# Designing a minibinder against a carboxypeptidase regulatory-like domain

An isoleucine flanked by two leucines marks the binding site on this target, a carboxypeptidase regulatory-like domain-containing protein from an Acidobacteriota bacterium. It lies in a loop, next to strands bearing histidines and aspartates. The binder is a helical protein of 94 residues. Every structure and binding effect described here is a computational prediction, with no experiment behind it.

Target sequence: MVAGQPPATMLFQGMKTLRFFLLAFSLTTSFAQTKPEVTISPAKVQHSGHVDLRGTGFTPKANVYSHLRRPDGTEFPVLSMMTNDRGEFTHDIDTLILSAGTYEVWVVDESAKTSSNVALFEVTLEQQ

Starting binder: SSEDAKEALEILKSLLKELGVFKDEEEVERIISSPRLQEKVQKNPKLFSKVLKKIAEIPDPEEKKEYMMMFLTALMSSGKEGVEALKKLLEALQ

Computed backbone of the complex, before any changes:
């Protein structure tokens, strides 16, 4: 029996004991949202437009790596992005140099050794 | 300056044709003629010109294409992020 568990902190700090108890209770109910996910909005855009890439479920405060595959199957250089305290990011993609076609985006969490789903967006030609 | 912007666009056009990054000249012309690209270049004409001149000076064509793809990737970032990416690319080229 370990009598030395932080008794001084628990006995002498009144309301702090209650707050620590609630925090510990919160921690015990945490569940792994383990799969990083990305979304693209809008999924269809004219060239020289914008799409937003949004990510959730990544390692917090970590570099993650965005892959963008062109319609011909080749990739642009990998882009490094930083996640926030909640393991999330938002990134704007300007499509001005993108040819018409369907593009694939996924984001790698190197720290967790995981990859997101593949999100798609389509670039269309302007009329006229 | 307007002269620096025109120079940057001419170097970019020449590099895209030389390196075969896009399938044909029609695509290169579409990109060069883009009002959004011209606007981006005109906001930072000396930066664009310096980066593109340094890329054009690379003797190895595989390395030159690699840096051109990094340049194009920077163009897909908006605002300050794009400018910062170009500044970092320029530092790597010097």
């Amino acid at each position: 029996m370990v009598a030395g568990q932080p008794p001084a902190t628990m006995l002498f700090q009144g309301m702090k004991t209650l707050r620590f108890f609630l925090l510990a209770f919160s921690l015990t109910t945490s569940f792994a949202q383990t799969k990083p996910e990305v979304t693209i909005s809008p999924a269809k855009v004219q060239h020289s437009g914008h799409v937003d890439l949004r990510g959730t479920g990544f390692t917090p405060k970590a570099n993650v790596y965005s892959h963008l595959r062109r319609p011909d199957g080749t990739e642009f250089p990998v882009l490094s992005m930083m996640t926030n305290d909640r393991g999330e990011f938002t990134h704007d993609i300007d499509t001005l140099i993108l040819s018409a076609g369907t593009y694939e985006v996924w984001v790698v969490d190197e720290s967790a050794k995981t990859s997101s789903n593949v999100a798609l967006f389509e670039v269309t030609l302007e009329q006229q | 300056s307007s002269e620096d912007a025109k120079e940057a666009l001419e170097i970019l056009k020449s590099l895209l044709k030389e390196l075969g990054v896009f399938k044909d000249e029609e695509e290169v012309e579409r990109i060069i003629s883009s009002p959004r690209l011209q606007e981006k270049v005109q906001k930072n004409p000396k930066l664009f010109s310096k980066v593109l001149k340094k890329i054009a000076e690379i003797p190895d064509p595989e390395e030159k294409k690699e840096y051109m793809m990094m340049f194009l990737t920077a163009l897909m970032s908006s605002g300050k992020e794009g400018v910062e990416a170009l500044k970092k690319l320029l530092e790597a080229l010097q």

The distinctive isoleucine is the target's I97, initially met by binder I31, L72, L75 and M76. All replacements are in the binder. Each mutant is compared with its parent, the best design up to that point.

Mutant 1. M69→Y + M76→K scores far below the parent, and no reliable bound arrangement emerges. Both methionines belong to helix 5: M69 rests on target F76 and P77, while M76 nestles among target L68, F76, I97 and L98. Putting a charge in that greasy cluster is probably costly, although the bulkier tyrosine may contribute.

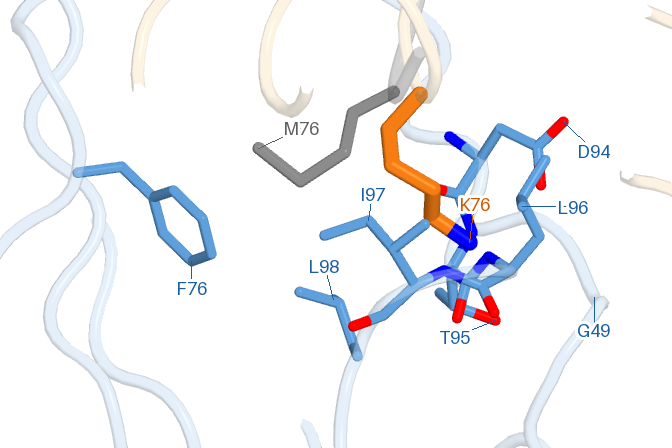
M76→K, laid onto the parent's pose near target F76, D94, I97 and L98, with the old side chain gray, the new one orange and target residues blue. In every panel, a dashed line is a polar contact in that particular model; a bond that most other predictions lack is treated as absent in the text.

Mutant 2. E27→Q + T73→S is strongly disfavored by the calculation. In helix 2, glutamine keeps the hydrogen bond to target S99 but fits against it less closely, and binder R30 loses target H47. Position 73 only grazes the target before and after. These modest changes do not readily explain so large a drop.

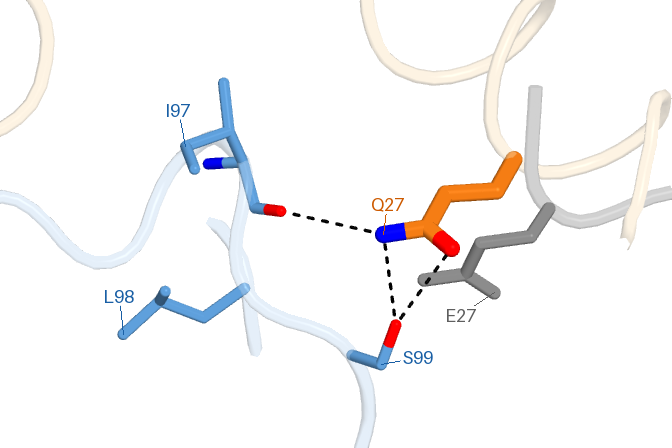
E27→Q beside target I97, L98 and S99.

Mutant 3. With V21→A + I31→T, the modelled interface deteriorates sharply, leaving no dependable pose. In the parent, the loop residue V21 just brushes target R70, whereas I31 in helix 2 lies against target I97. Threonine is smaller and more polar, so it is plausibly a poor cover for that isoleucine.

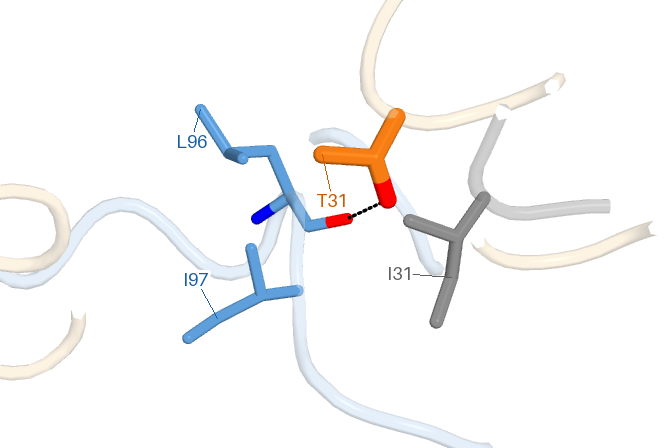
I31→T near target L96 and I97.

Mutant 4. R36→E + S78→N scores below the parent. From helix 3, R36 hydrogen-bonds to target H50 and the S48 backbone and forms a salt bridge with target D94. Glutamate loses these links and may be repelled by the aspartate. The loop residue N78 keeps serine's bond to target D92 while adding a backbone pairing there and a bond to target H50, so the charge reversal is the likelier culprit.

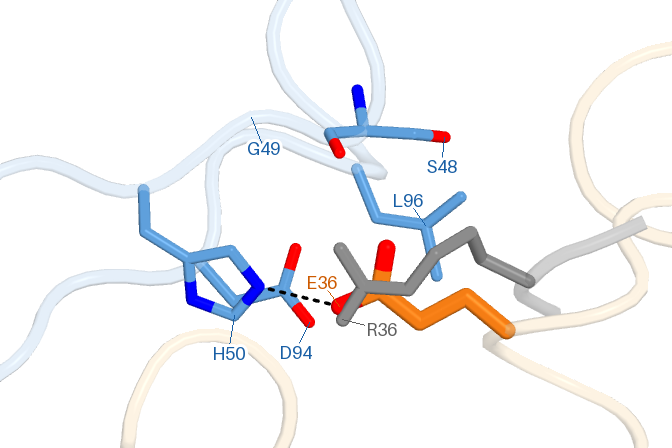
R36→E near target S48, H50 and D94.

Mutant 5. The calculation heavily disfavors R36→L + S78→H. Leucine cannot supply arginine's hydrogen bonds or charge, and merely skims target S48 and L96. H78 bonds to target D94 and pairs with the D92 backbone, apparently without making up the loss.

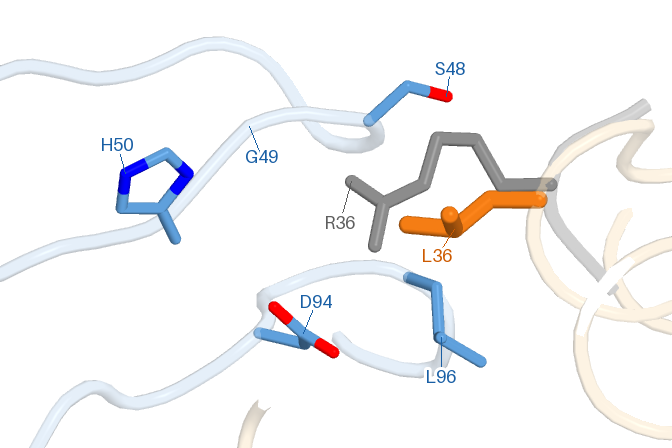
R36→L among target S48, H50, D94 and L96.

Mutant 6. K40→I + L75→P falls far below the parent, with no credible complex predicted. The helix 3 lysine normally pairs with target D94 and leans on L96, and binder L75 touches target I97. Isoleucine removes the charge, while proline probably distorts helix 5 right beside binder M76. Either could be responsible.

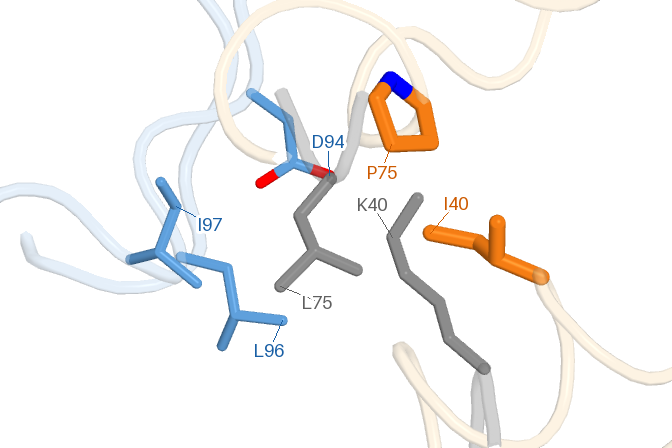
K40→I + L75→P with target D94, L96 and I97.

Mutant 7. L37→E + M69→I makes the modelled interface deteriorate severely. The binder settles in a different position. E37 in helix 3 gives up leucine's contact with target L96, and I69 leaves target F76 and P77 to graze L79. A carboxylate is ill suited to covering a leucine, and a branched side chain may lack methionine's reach.

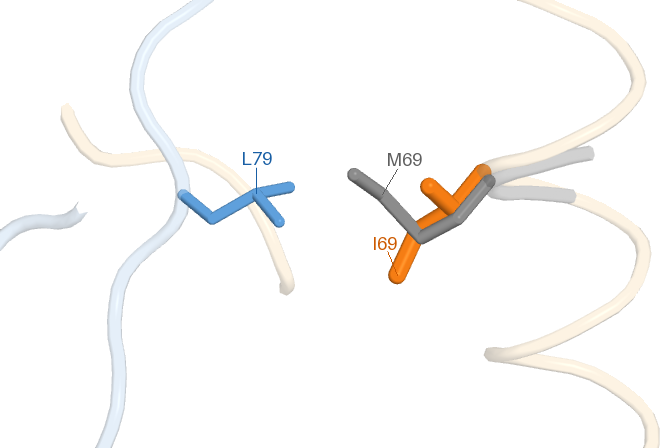
M69→I near target L79, with the parent binder laid onto the new pose.

Mutant 8. L12→F + E81→R is favored by the calculation and becomes the parent. Position 12 in helix 1 has no lasting contact with the target in either form. In helix 6, E81 hardly reaches target H91, but arginine lies along target M81 and H91 and hydrogen-bonds to H91 and the T90 backbone. This extension onto the strands probably explains the gain, though an internal effect of F12 cannot be excluded.

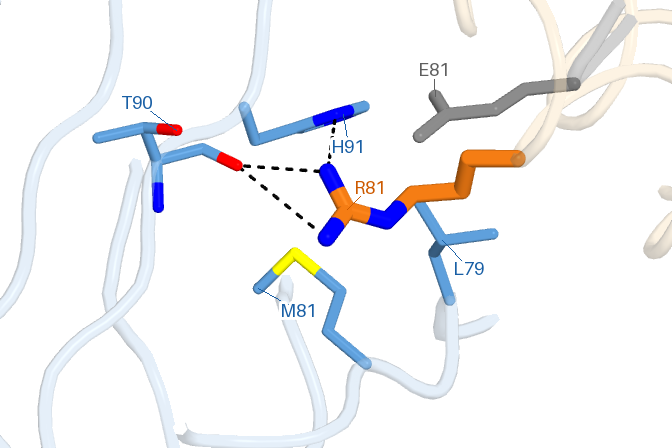
E81→R with target L79, M81, T90 and H91.

Mutant 9. I31→F + S34→M scores well below the new parent. F31 spans target L96 and I97, and the loop methionine reaches target H47 and L96, where serine made little contact. However, binder F22 loses target I97, and binder E27 loses its bond to target S99. The extra bulk seems to displace useful neighbours.

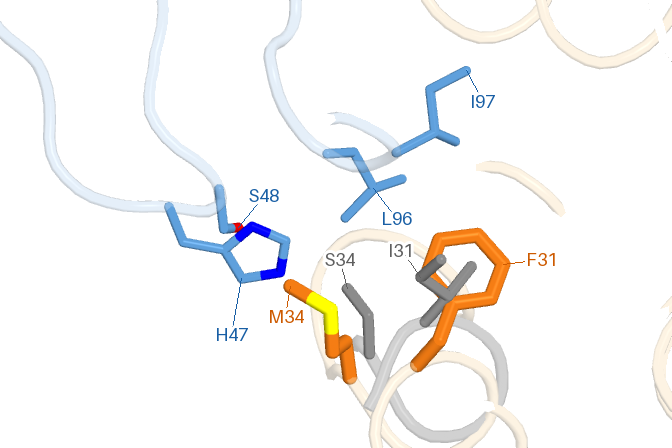
I31→F + S34→M against target H47, S48, L96 and I97.

Mutant 10. L72→I + R81→K is disfavored by a wide margin. I72 in helix 5 keeps target I97 and adds F76. Lysine retains the bond to the target T90 backbone but loses M81 and H91. Equal charge may be no substitute for arginine's broad, flat tip, and isoleucine may also suit the helix less well.

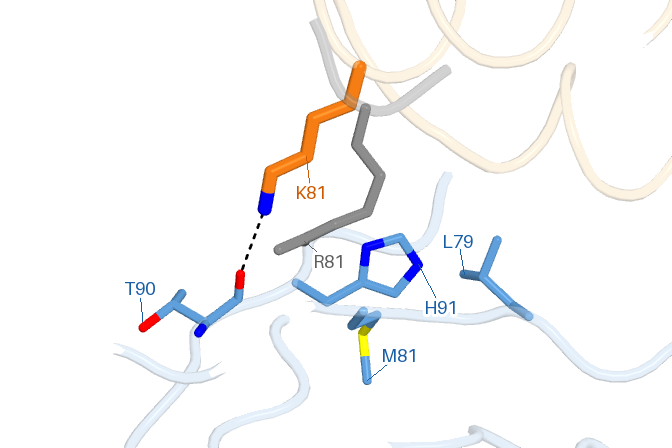
R81→K near target M81, T90 and H91.

Mutant 11. For R30→E + R81→M, the modelled interface deteriorates greatly. R30 in helix 2 rests on target H47 and bonds to the L96 backbone, whereas glutamate only brushes H47. The new methionine touches target L79 and H91 without hydrogen bonding. Losing donors at both places is a reasonable explanation.

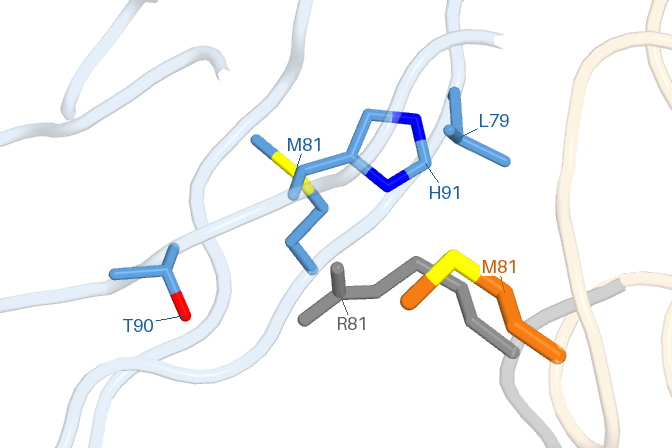
R81→M near target L79, M81, T90 and H91.

Mutant 12. M70→L + L72→M scores below the parent. These helix 5 positions keep their respective target partners, P77 and I97. Elsewhere, binder F22 slips off target I97 and binder R30 loses the target L96 backbone. The direct contacts explain little, though side-chain shape may matter for seating the neighbours.

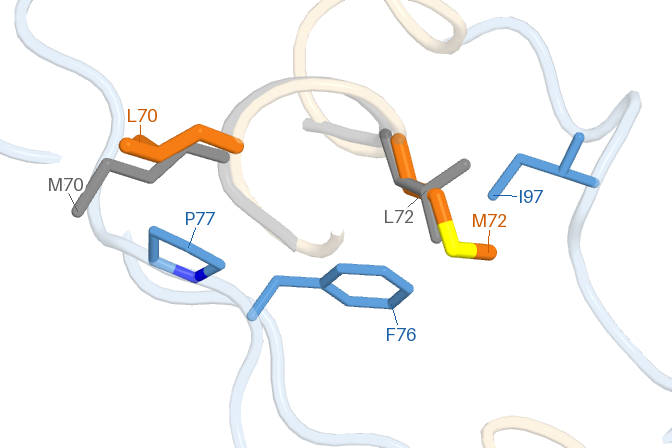
M70→L + L72→M with target F76, P77 and I97.

Mutant 13. L72→W + R81→V is strongly disfavored. Tryptophan covers target F76 as well as I97, and valine touches target L79 and H91. Arginine's hydrogen bonds disappear, as do those from binder E27 and R30 to the target loop around I97. The added hydrophobic surface apparently cannot compensate.

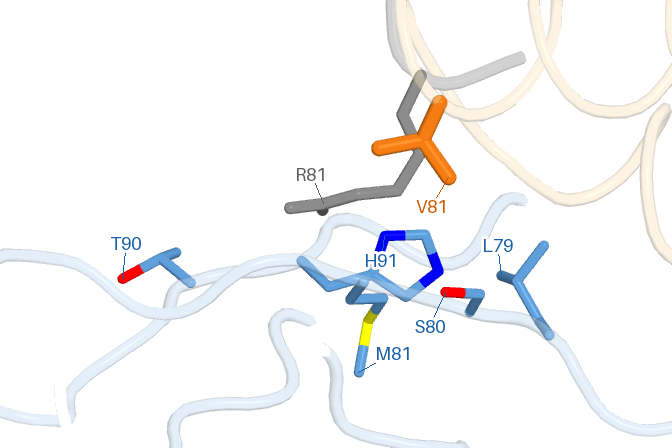
R81→V near target L79, M81, T90 and H91.

Mutant 14. R36→Y + M76→R lands far below the parent. Y36 retains contact with target S48 but loses the salt bridge to D94. R76 preserves the backbone bond to target D94 and contact with L68, yet abandons F76, I97 and L98. As in mutant 1, a charged residue seems a poor match for this cluster, although the damage at position 36 is mixed in.

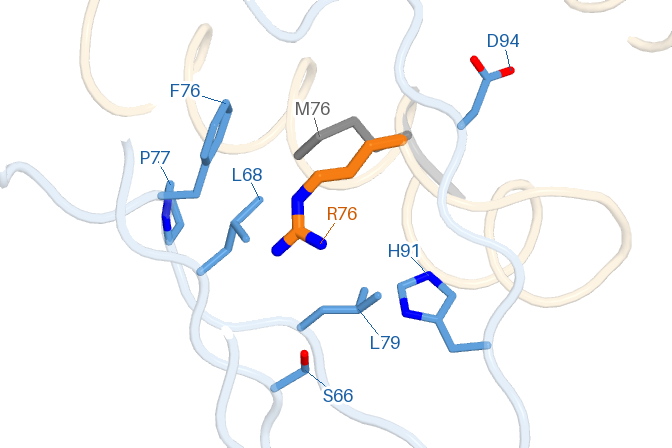
M76→R among target L68, F76, P77 and D94.

Mutant 15. The modelled interface deteriorates with S34→T + R81→L. Threonine gains contact with target L96, and leucine lies against target L79, M81 and H91. Leucine thus covers much the same surface as arginine without bonding to target T90 or H91, again suggesting that those bonds matter.

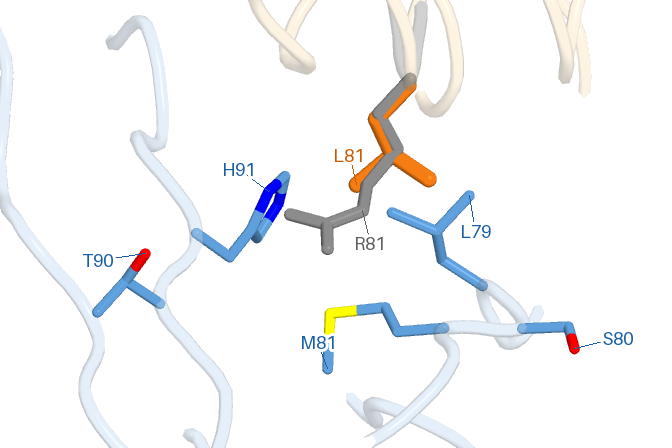
R81→L against target L79, M81, T90 and H91.

Mutant 16. R30→A + K40→M is disfavored by the calculation. Alanine is too short to reach target H47 or the L96 backbone. Methionine trades the salt bridge with target D94 for nonpolar contact with L96. Both remove a polar link, and their costs cannot be separated.

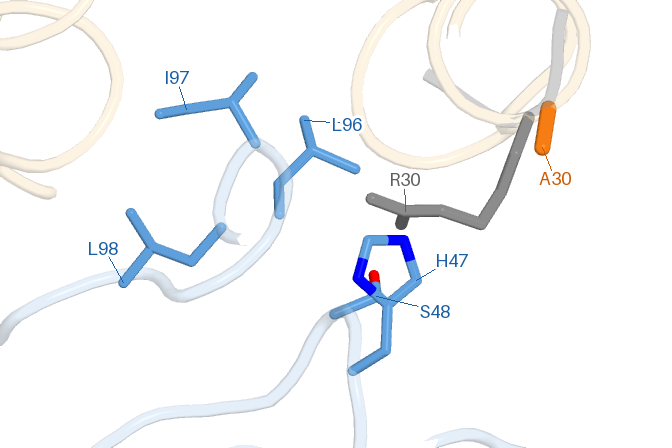
R30→A near target H47, S48 and L96.

Mutant 17. With F22→Y + S78→N, the modelled interface improves, and both replacements pass into the parent. The loop tyrosine stays against target I97 and adds a hydrogen bond to its backbone. N78 again bonds to target H50 and to D92, including the backbone pairing seen in mutant 4, this time with binder R36 intact. Each seems to add polar bonding while preserving an existing contact, so neither earns sole credit.

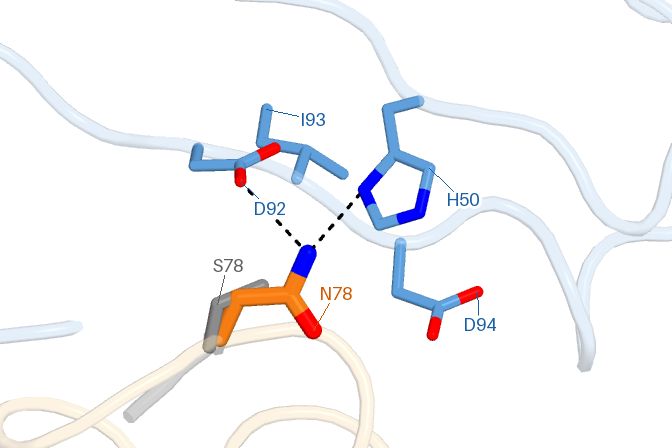
S78→N with target H50, D92, I93 and D94.

Mutant 18. L37→F + L72→V scores below this parent. Position 37 still meets target L96, and position 72 still meets target I97. The unchanged partners leave the decline unexplained, although valine's weaker preference for helices could play a part.

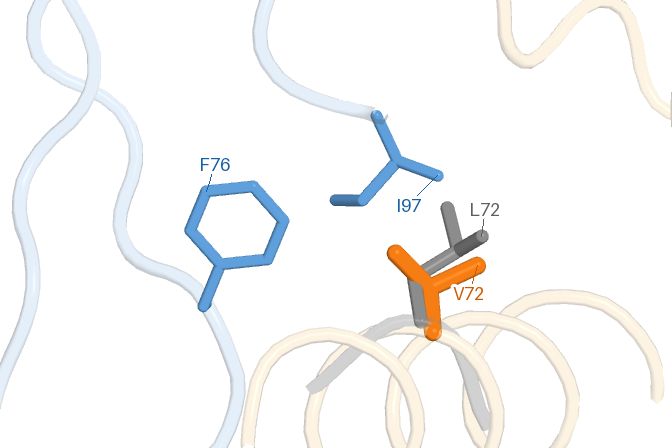
L72→V near target F76 and I97.

Mutant 19. Y22→W + N78→Y is heavily disfavored. Tryptophan keeps the contacts with target I97 and bonds to target S99, which loses its bond to binder E27. Y78 spreads over target H50, D92 and D94 but lacks asparagine's side-chain hydrogen bonds, and binder R36 loses target H50. The larger rings probably crowd out existing partners.

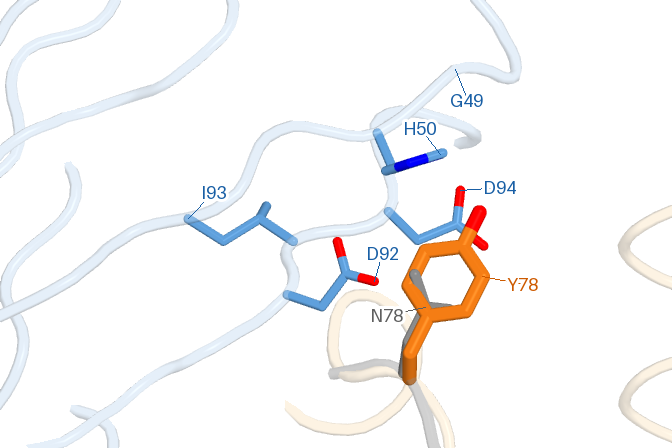
N78→Y near target H50, D92 and D94, with the parent binder laid onto the new pose.

The best design overall is mutant 17, carrying L12→F + F22→Y + S78→N + E81→R. It scores above the starting binder, and its interface is predicted with confidence.

Final binder: SSEDAKEALEIFKSLLKELGVYKDEEEVERIISSPRLQEKVQKNPKLFSKVLKKIAEIPDPEEKKEYMMMFLTALMSNGKRGVEALKKLLEALQ

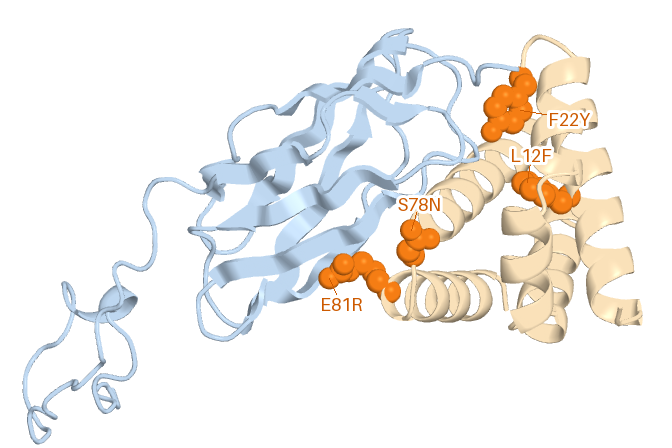
The final complex, with the target pale blue, the binder pale orange and side chains that differ from the start shown as orange spheres.

The predictions favor a hydrophobic centre surrounded by well-placed hydrogen bonds. Because replacements come in pairs, the preferences at individual positions remain inferences. At the centre, flexible binder M76 fits among target L68, F76, I97 and L98. Medium-sized aliphatic residues, binder I31, L72 and L37, cover target I97 and L96, while binder M69 and M70 cover the target's F76–P77 loop.

Around this centre, the calculations prefer positive binder R36 and K40 opposite target D94, and a compact amide, N78, at target H50 and D92. Binder R81 supplies length and hydrogen-bond donors for target T90 and H91. Binder Y22 offers a ring and a hydroxyl to target I97, while binder E27 and R30 hold target S99 and H47.

The predictions argue against charged or polar residues on the hydrophobic patch, proline in helix 5, and trading the interface arginines for other side chains. They also discourage extra bulk that gains a contact at a neighbour's expense.